# Side-chain swaps in a minibinder against acyl carrier protein

Target, an acyl carrier protein from a Rhodospirillaceae bacterium: MTPTETISVMSLKKLTDLFRETFEDESLVLRPDLTARDVEKWDSFNHISLVIGIETIFDITLTTKEISAMGNVGDLIACLQGKDIDIAWGKDRF

Starting binder, a helical design of 74 residues: SIFFKAVKKIKKAKRKKLRGNNPEGIEGLKQLIEYAKKRDAEGKNELLRIIFDSLIREGYYLEEDVYRIFLENQ

Predicted starting complex, target first:
């Protein structure tokens, strides 16, 4: 496993752990089409909490427009990639 | 971080009791206010308002409690 591959795996794990804690669901698995409608506890406060958590974990800043505009996890990961965060979906499909 | 600890206290207080001056919920809100004020001082002065609105909307706190705790921490 290369250093780059290790960083990408750890970034996705960090994001997954944040989601699980934020939405109080230790079984939650991220997927590109996951939306707030798929997660019962994804309310407006938890949305803000999630975004701030992301800023903290990845040491980035998101605008208020970006905070309000995230529609699914795929959009989120694309946004992070646009800010040069080394994060990617796993290549493994079970 | 102080942000994650604050959110944990707020959620724990919501599961227990929202209206009874829950000490853990008060401490969580205080910590979140301090975090948001620091963020707003470094940029746009909007995060605190957004957080208050969401906490009230989602039923974590009554509006009067949010204002009381905010004023007590000036």
């Amino acid at each position: 496993m290369t250093p780059t591959e290790t960083i990408s795996v750890m970034s996705l794990k960090k994001l997954t752990d944040l989601f699980r804690e934020t939405f109080e669901d230790e079984s939650l698995v991220l997927r590109p089409d996951l939306t707030a409608r798929d997660v019962e506890k994804w309310d407006s406060f938890n949305h803000i909490s999630l975004v701030i958590g992301i800023e903290t974990i990845f040491d980035i800043t998101l605008t208020t427009k970006e905070i309000s505009a995230m529609g699914n996890v795929g959009d989120l990961i694309a946004c992070l990639q646009g800010k040069d965060i080394d994060i990617a979906w796993g290549k493994d499909r079970f | 971080s102080i942000f994650f600890k604050a959110v944990k206290k707020i959620k724990k207080a919501k599961r227990k009791k929202l209206r009874g001056n829950n000490p853990e919920g008060i401490e969580g809100l205080k910590q979140l206010i301090e975090y948001a004020k620091k963020r707003d001082a470094e940029g746009k002065n909007e995060l605190l308002r957004i957080i208050f609105d969401s906490l009230i909307r989602e039923g974590y706190y009554l509006e009067e409690d949010v204002y009381r705790i905010f004023l007590e921490n000036q």

The site centres on a helical stretch of the target that presents hydrophobic F45, I48 and I52 among S44, N46, S49, G53, E55 and T56. Around it lie the target's acidic E21, E24 and D43, and a threonine-rich segment from T61 to T64. Every structure and binding outcome here is a prediction, with nothing measured in the laboratory.

Each candidate is made from the running best, initially the starting binder, and compared with it. Swaps always refer to the binder.

## L55->I and R57->K

Problem: In the binder's third helix, L55 rests against target F45 and R57 hydrogen-bonds to target S44. What do the conservative swaps L55->I and R57->K do?

Solution: The pair is predicted to impair binding, and the starting binder stays. I55 still meets target F45, but K57 only grazes target S44, and binder K8 loses its salt bridge to target E21. Lysine may be a poor substitute for arginine's longer reach, though neither swap is tested alone.

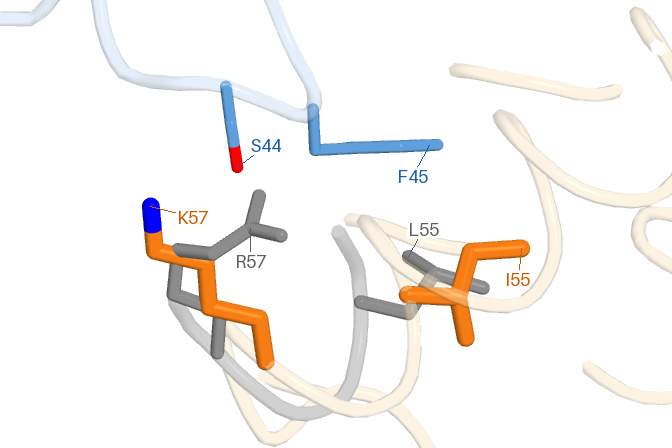
L55->I and R57->K beside target S44 and F45, with old side chains in gray, new ones in orange and target residues in blue. Dashes in these pictures mark polar contacts in a single prediction; the text follows the consensus of the predictions, so the two can differ.

## R15->V

Problem: R15, in the binder's first helix, forms a salt bridge with target E24. How does R15->V fare?

Solution: It is predicted to impair binding severely and is dropped. No reliable bound arrangement emerges. Valine removes the charge and suits helices less well than arginine, so either the interface or the binder's own structure could be affected.

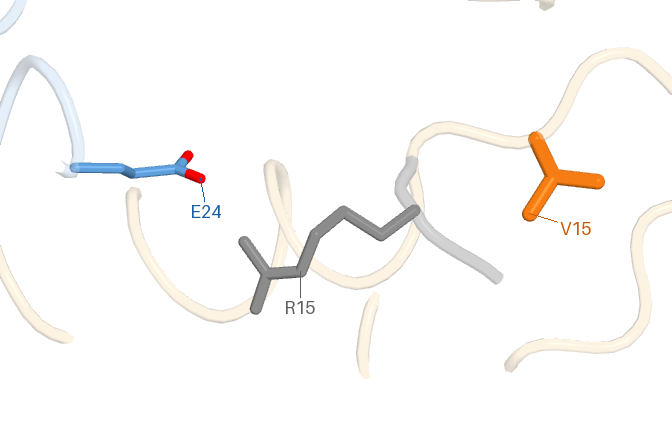
R15->V near target E24, with the variant laid onto the earlier design's pose.

## F3->W and Y60->M

Problem: Binder F3, in the first helix, lies against target S49 and I52. Binder Y60, in a loop, hydrogen-bonds to target D43 and touches target F45. What follows from F3->W with Y60->M?

Solution: Together they are predicted to impair binding greatly, and both are discarded. The binder cannot be placed with confidence. Tryptophan may be too bulky here, and methionine lacks tyrosine's ring and hydroxyl, so either could be responsible.

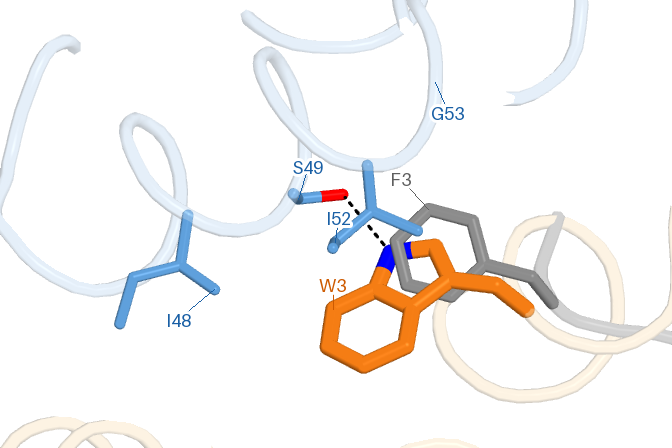
F3->W among target I48, S49, I52 and G53.

## E58->L

Problem: E58, in the binder's third helix, hydrogen-bonds to the side chain and backbone of target S44, while lying against the like charge of target D43. What is the effect of E58->L?

Solution: This swap is predicted to impair binding sharply, leaving the running best unchanged. The complex has no dependable pose. Leucine removes the charge repulsion, but plausibly puts a bulky, oily group against polar atoms that it cannot satisfy.

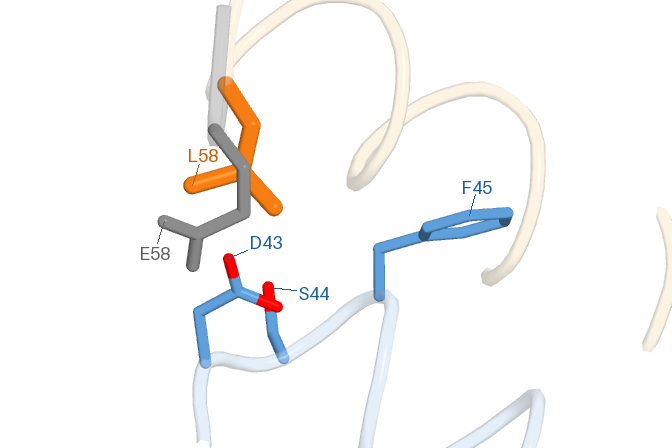
E58->L next to target D43, S44 and F45.

## F3->L and G43->E

Problem: Binder F3 contacts target S49 and I52, while G43, in the binder's third helix, has no lasting contact with the target. How do F3->L and G43->E change things?

Solution: The candidate is predicted to improve binding and becomes the running best. L3 keeps the contact with target I52. E43 settles against target T64 and hydrogen-bonds to its side chain and backbone, while binder Y35 gains a hydrogen bond to target E55. The new polar anchor is a likely contributor, and replacing glycine may steady the helix, but neither swap is isolated.

Binder K11 gains contact with target F45 and loses its bond to target T22. Binder R15 also gives up its salt bridge to target E24, so that bridge alone may not explain the R15->V result.

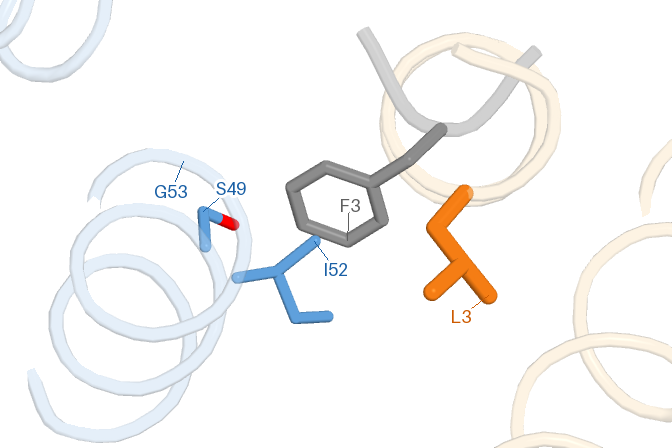
F3->L beside target S49, I52 and G53.

## V7->L and N73->S

Problem: V7, in the binder's first helix, now touches target F45 and S49. N73, in its fourth helix, makes no consistent target contact. What comes of V7->L with N73->S?

Solution: These swaps are predicted to improve binding, and both are carried forward. L7 keeps valine's partners and also reaches target I52, although binder L32 and S54 lose touch with target F45. S73 stays off the interface. Fuller coverage of the hydrophobic patch by leucine is the likelier explanation, though an indirect effect of S73 remains possible.

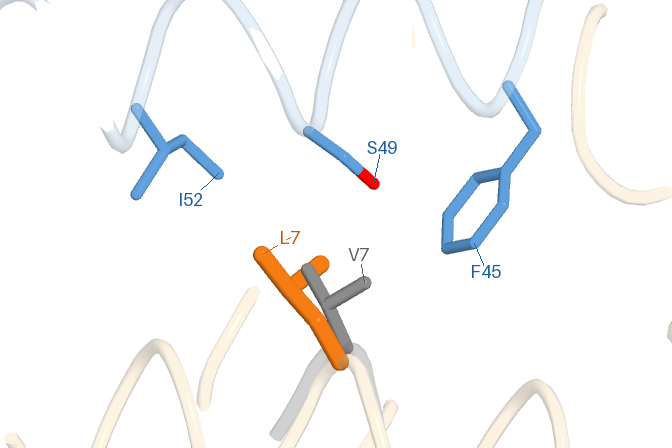
V7->L against target F45, S49 and I52.

## L7->I and E58->A

Problem: Binder L7 spans target F45, S49 and I52, and binder E58 hydrogen-bonds to target S44 beside target D43. What happens with L7->I and E58->A?

Solution: Predicted binding is essentially unchanged, so the running best stands. I7 has the same partners as leucine. A58 only brushes the target, while the backbone of binder S54 picks up a hydrogen bond to target S44. Glutamate's bonds therefore look dispensable in this setting, perhaps because alanine also relieves the repulsion without adding leucine's bulk.

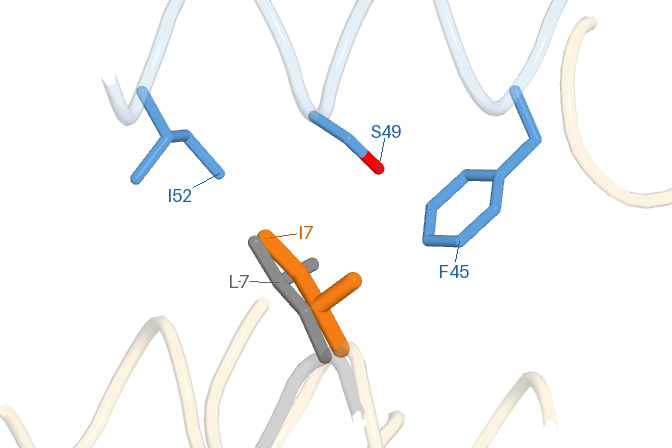
L7->I alongside target F45, S49 and I52.

## E43->Q and L47->H

Problem: In the binder's third helix, E43 touches target T63 and hydrogen-bonds to target T64, and L47 leans on the same T64. How does E43->Q with L47->H compare?

Solution: The combination is predicted to impair binding and is set aside. Q43 touches target T61 instead, giving up the bonds to T64. H47 hydrogen-bonds to target E55, but binder L7 loses contact with target F45 and I52. The new bond probably fails to repay the lost anchor and hydrophobic contacts.

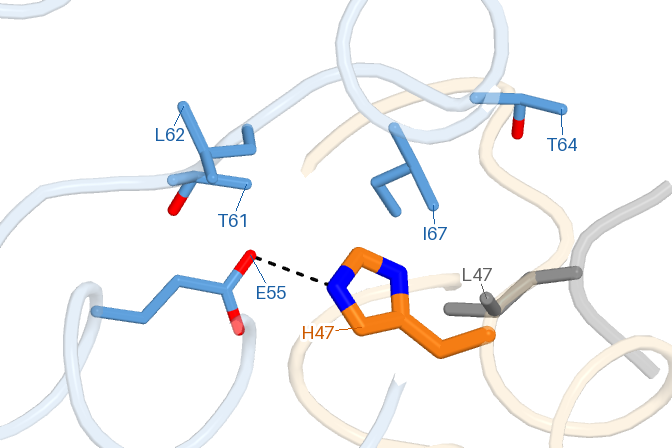
L47->H among target E55, T61, L62, T64 and I67.

## F4->S and K11->N

Problem: In the binder's first helix, F4 covers target G53 and T56, while K11 lies along target F45 and hydrogen-bonds to target N46. What do F4->S and K11->N bring?

Solution: They are predicted to impair binding, and neither is kept. S4 makes no persistent contact, and N11 scarcely reaches target F45 and N46. Both replacements appear too short to do the old jobs, though this candidate cannot show which loss matters.

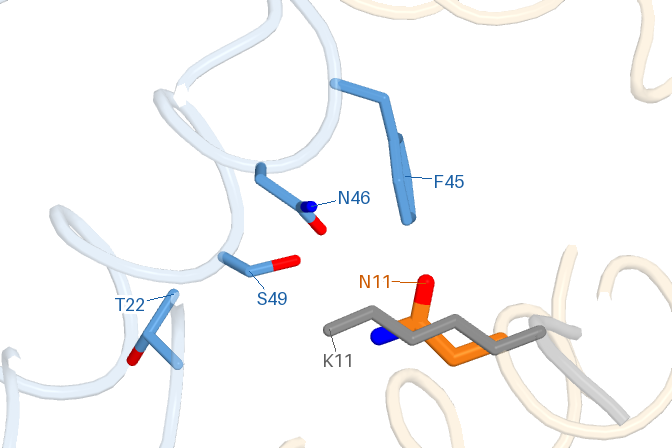
K11->N near target T22, F45, N46 and S49.

## F4->S and I51->L

Problem: Binder F4 sits over target G53 and T56, and I51, in the binder's third helix, meets target I48. What results from pairing F4->S with I51->L?

Solution: Binding is predicted to stay about level, and the running best is retained. S4 again loses the ring's contacts, while L51 still meets target I48. Unless leucine hides a cost, F4 contributes little, which points to K11->N as the likelier problem in the previous candidate. Lysine's long chain can both lie on a ring and deliver a hydrogen bond.

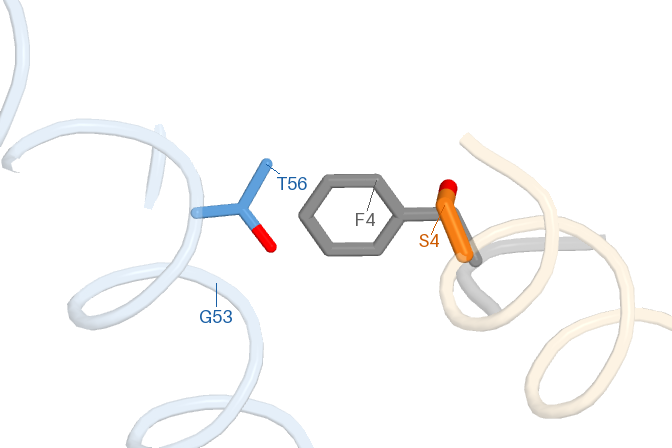
F4->S opposite target G53 and T56.

## Y35->K and S54->R

Problem: Y35, in the binder's second helix, touches target I52 and hydrogen-bonds to target E55. S54, in its third helix, sits against target S44. How do Y35->K and S54->R fare?

Solution: This candidate is predicted to impair binding heavily and goes no further. No convincing pose is found. Positive charges might seem suited to an acidic target, but lysine gives up an aromatic surface and arginine may not fit where serine sat. The two effects cannot be separated.

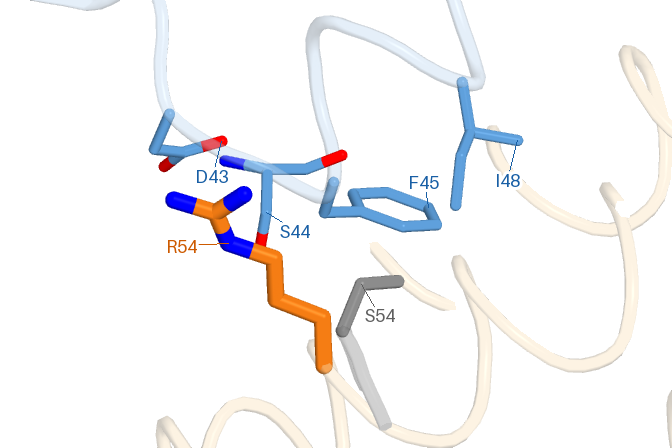
S54->R near target D43, S44, F45 and I48, with the variant laid onto the earlier design's pose.

## K8->R

Problem: K8, in the binder's first helix, forms a salt bridge with target E21. What does K8->R do?

Solution: The swap is predicted to leave binding much the same and is not adopted. R8 holds no regular contact with the target. The bridge thus seems to matter little, as is common for charge pairs exposed to water.

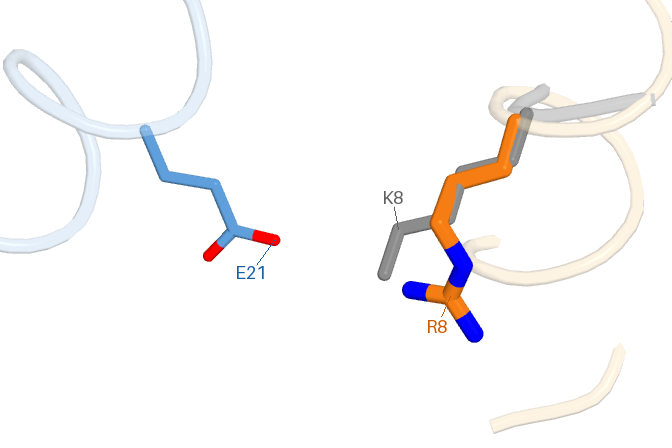
K8->R near target E21.

## S54->V

Problem: Binder S54 rests against target S44. What is the outcome of S54->V?

Solution: Valine is predicted to impair binding, so serine stays. V54 touches target F45 and I48 as well as S44, but binder F4 loses target T56 and binder E58 no longer nestles against target D43. A branched side chain may wedge the surfaces apart here, despite finding more neighbours of its own.

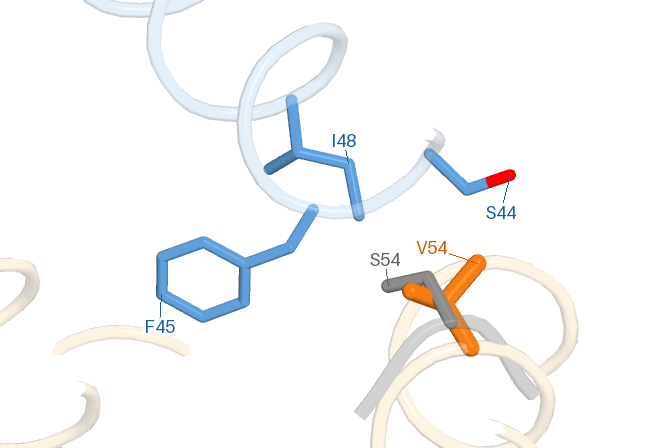
S54->V beside target S44, F45 and I48.

## S54->A

Problem: With binder S54 still against target S44, what is the outcome of S54->A?

Solution: Alanine is predicted to improve binding, giving a new running best. A54 simply keeps the contact with target S44, and binder K8 loses its bridge to target E21, so the contacts do not explain the gain. Alanine favors helices and has no hydroxyl to bury, which may help. A tight space would also fit the results with valine and arginine.

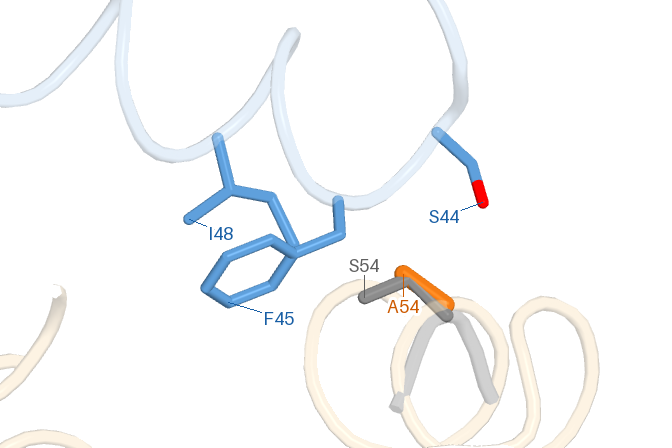
S54->A beside target S44, F45 and I48.

## K37->R and D65->E

Problem: K37 in the binder's second helix and D65 in its fourth have no stable contact with the target. What follows from K37->R and D65->E?

Solution: The pair is predicted to impair binding and is left behind. Neither new residue engages the target, while binder K8 regains its bridge to target E21 and binder K11 bonds to the backbone of target T22. These contacts do not account for the decline, which may arise within the binder.

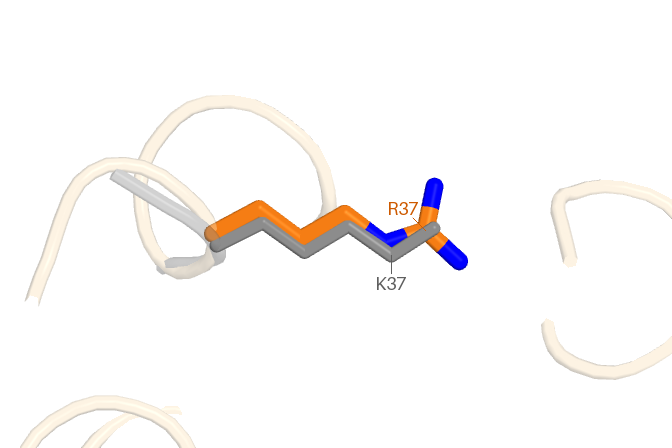
K37->R, with no target residue close enough to be drawn.

## E46->Q and L47->A

Problem: In the binder's third helix, E46 lies against target T64, and L47 now only skims target T64 and I67. What do E46->Q and L47->A do together?

Solution: They are predicted to impair binding substantially, and the running best holds. Q46 gains a hydrogen bond to target T64, which A47 hardly touches. Meanwhile binder R39 loses target T61 and binder E43 loses target T63. These modest shifts do not fully explain so large a drop. Leucine may support the local structure, or glutamate's charge may matter.

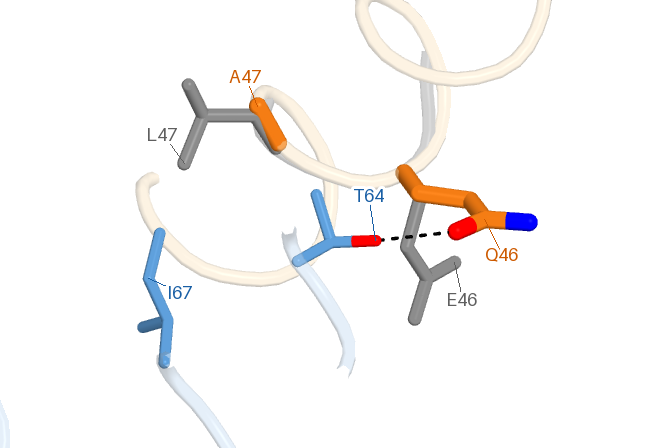
E46->Q and L47->A near target T64 and I67.

## E46->W and E58->K

Problem: Binder E46 contacts target T64. Binder E58 touches target D43 and F45 and hydrogen-bonds to target S44. How does E46->W with E58->K turn out?

Solution: The swaps are predicted to impair binding drastically and are not retained. The bound pose becomes uncertain. Lysine could in principle pair with target D43, but it cannot accept hydrogen bonds from target S44 and is much larger than the tolerated alanine. Tryptophan may also crowd target T64, so the cause remains open.

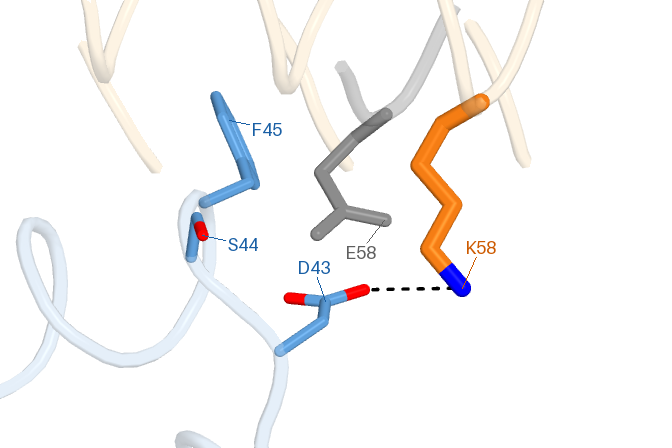
E58->K next to target D43, S44 and F45.

## Y35->E and I50->L

Problem: Binder Y35 contacts target I52 and hydrogen-bonds to target E55, while I50, in the binder's third helix, touches target T64. What comes of Y35->E with I50->L?

Solution: This pair is predicted to impair binding strongly, and the running best remains. No trustworthy complex emerges. Glutamate would put a negative charge near target E55 and remove the ring from target I52. Since lysine here also accompanied a large drop, the ring may matter, though both candidates carry another swap.

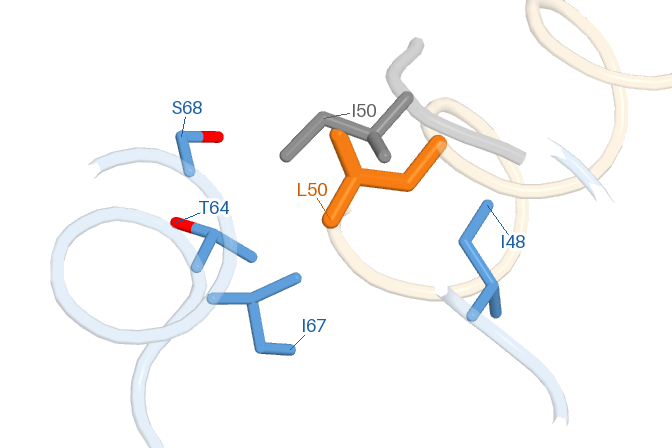
I50->L among target I48, T64, I67 and S68.

## The resulting binder

The best design overall carries F3->L, V7->L, G43->E, S54->A and N73->S. It is predicted to bind far better than the starting binder, with a confidently modelled interface.

Final binder: SILFKALKKIKKAKRKKLRGNNPEGIEGLKQLIEYAKKRDAEEKNELLRIIFDALIREGYYLEEDVYRIFLESQ

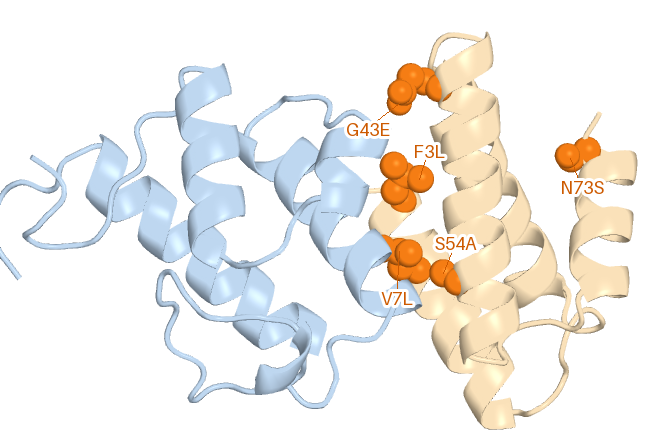
The whole final complex, with the target in pale blue, the binder in pale orange and side chains that differ from the start as orange spheres.

## What this target wants

The predictions favor hydrophobic cover over target F45, I48 and I52, supplied by binder L3, L7, I10, I51, L55 and Y60. Leucine or isoleucine appears suitable at binder positions 7 and 51. Around this core, they favor side chains that combine close contact with polar bonds: binder K11 at target F45, N46 and E24, binder Y35 and R39 at target E55, and binder E43 at target T64.

Facing target S44, the predictions favor alanine at binder position 54 and glutamate at 58, where alanine also seems tolerated. Binder F4 and the salt bridge from K8 look less important.

The single swaps to avoid on this evidence are S54->V, E58->L and R15->V. Paired swaps also argue, less directly, against shortening binder K11, putting a charge in place of Y35, introducing tryptophan at 3 or 46, and altering E43, E46 or L47. An extra contact or hydrogen bond does not by itself improve predicted binding, because the rest of the interface must still fit around it.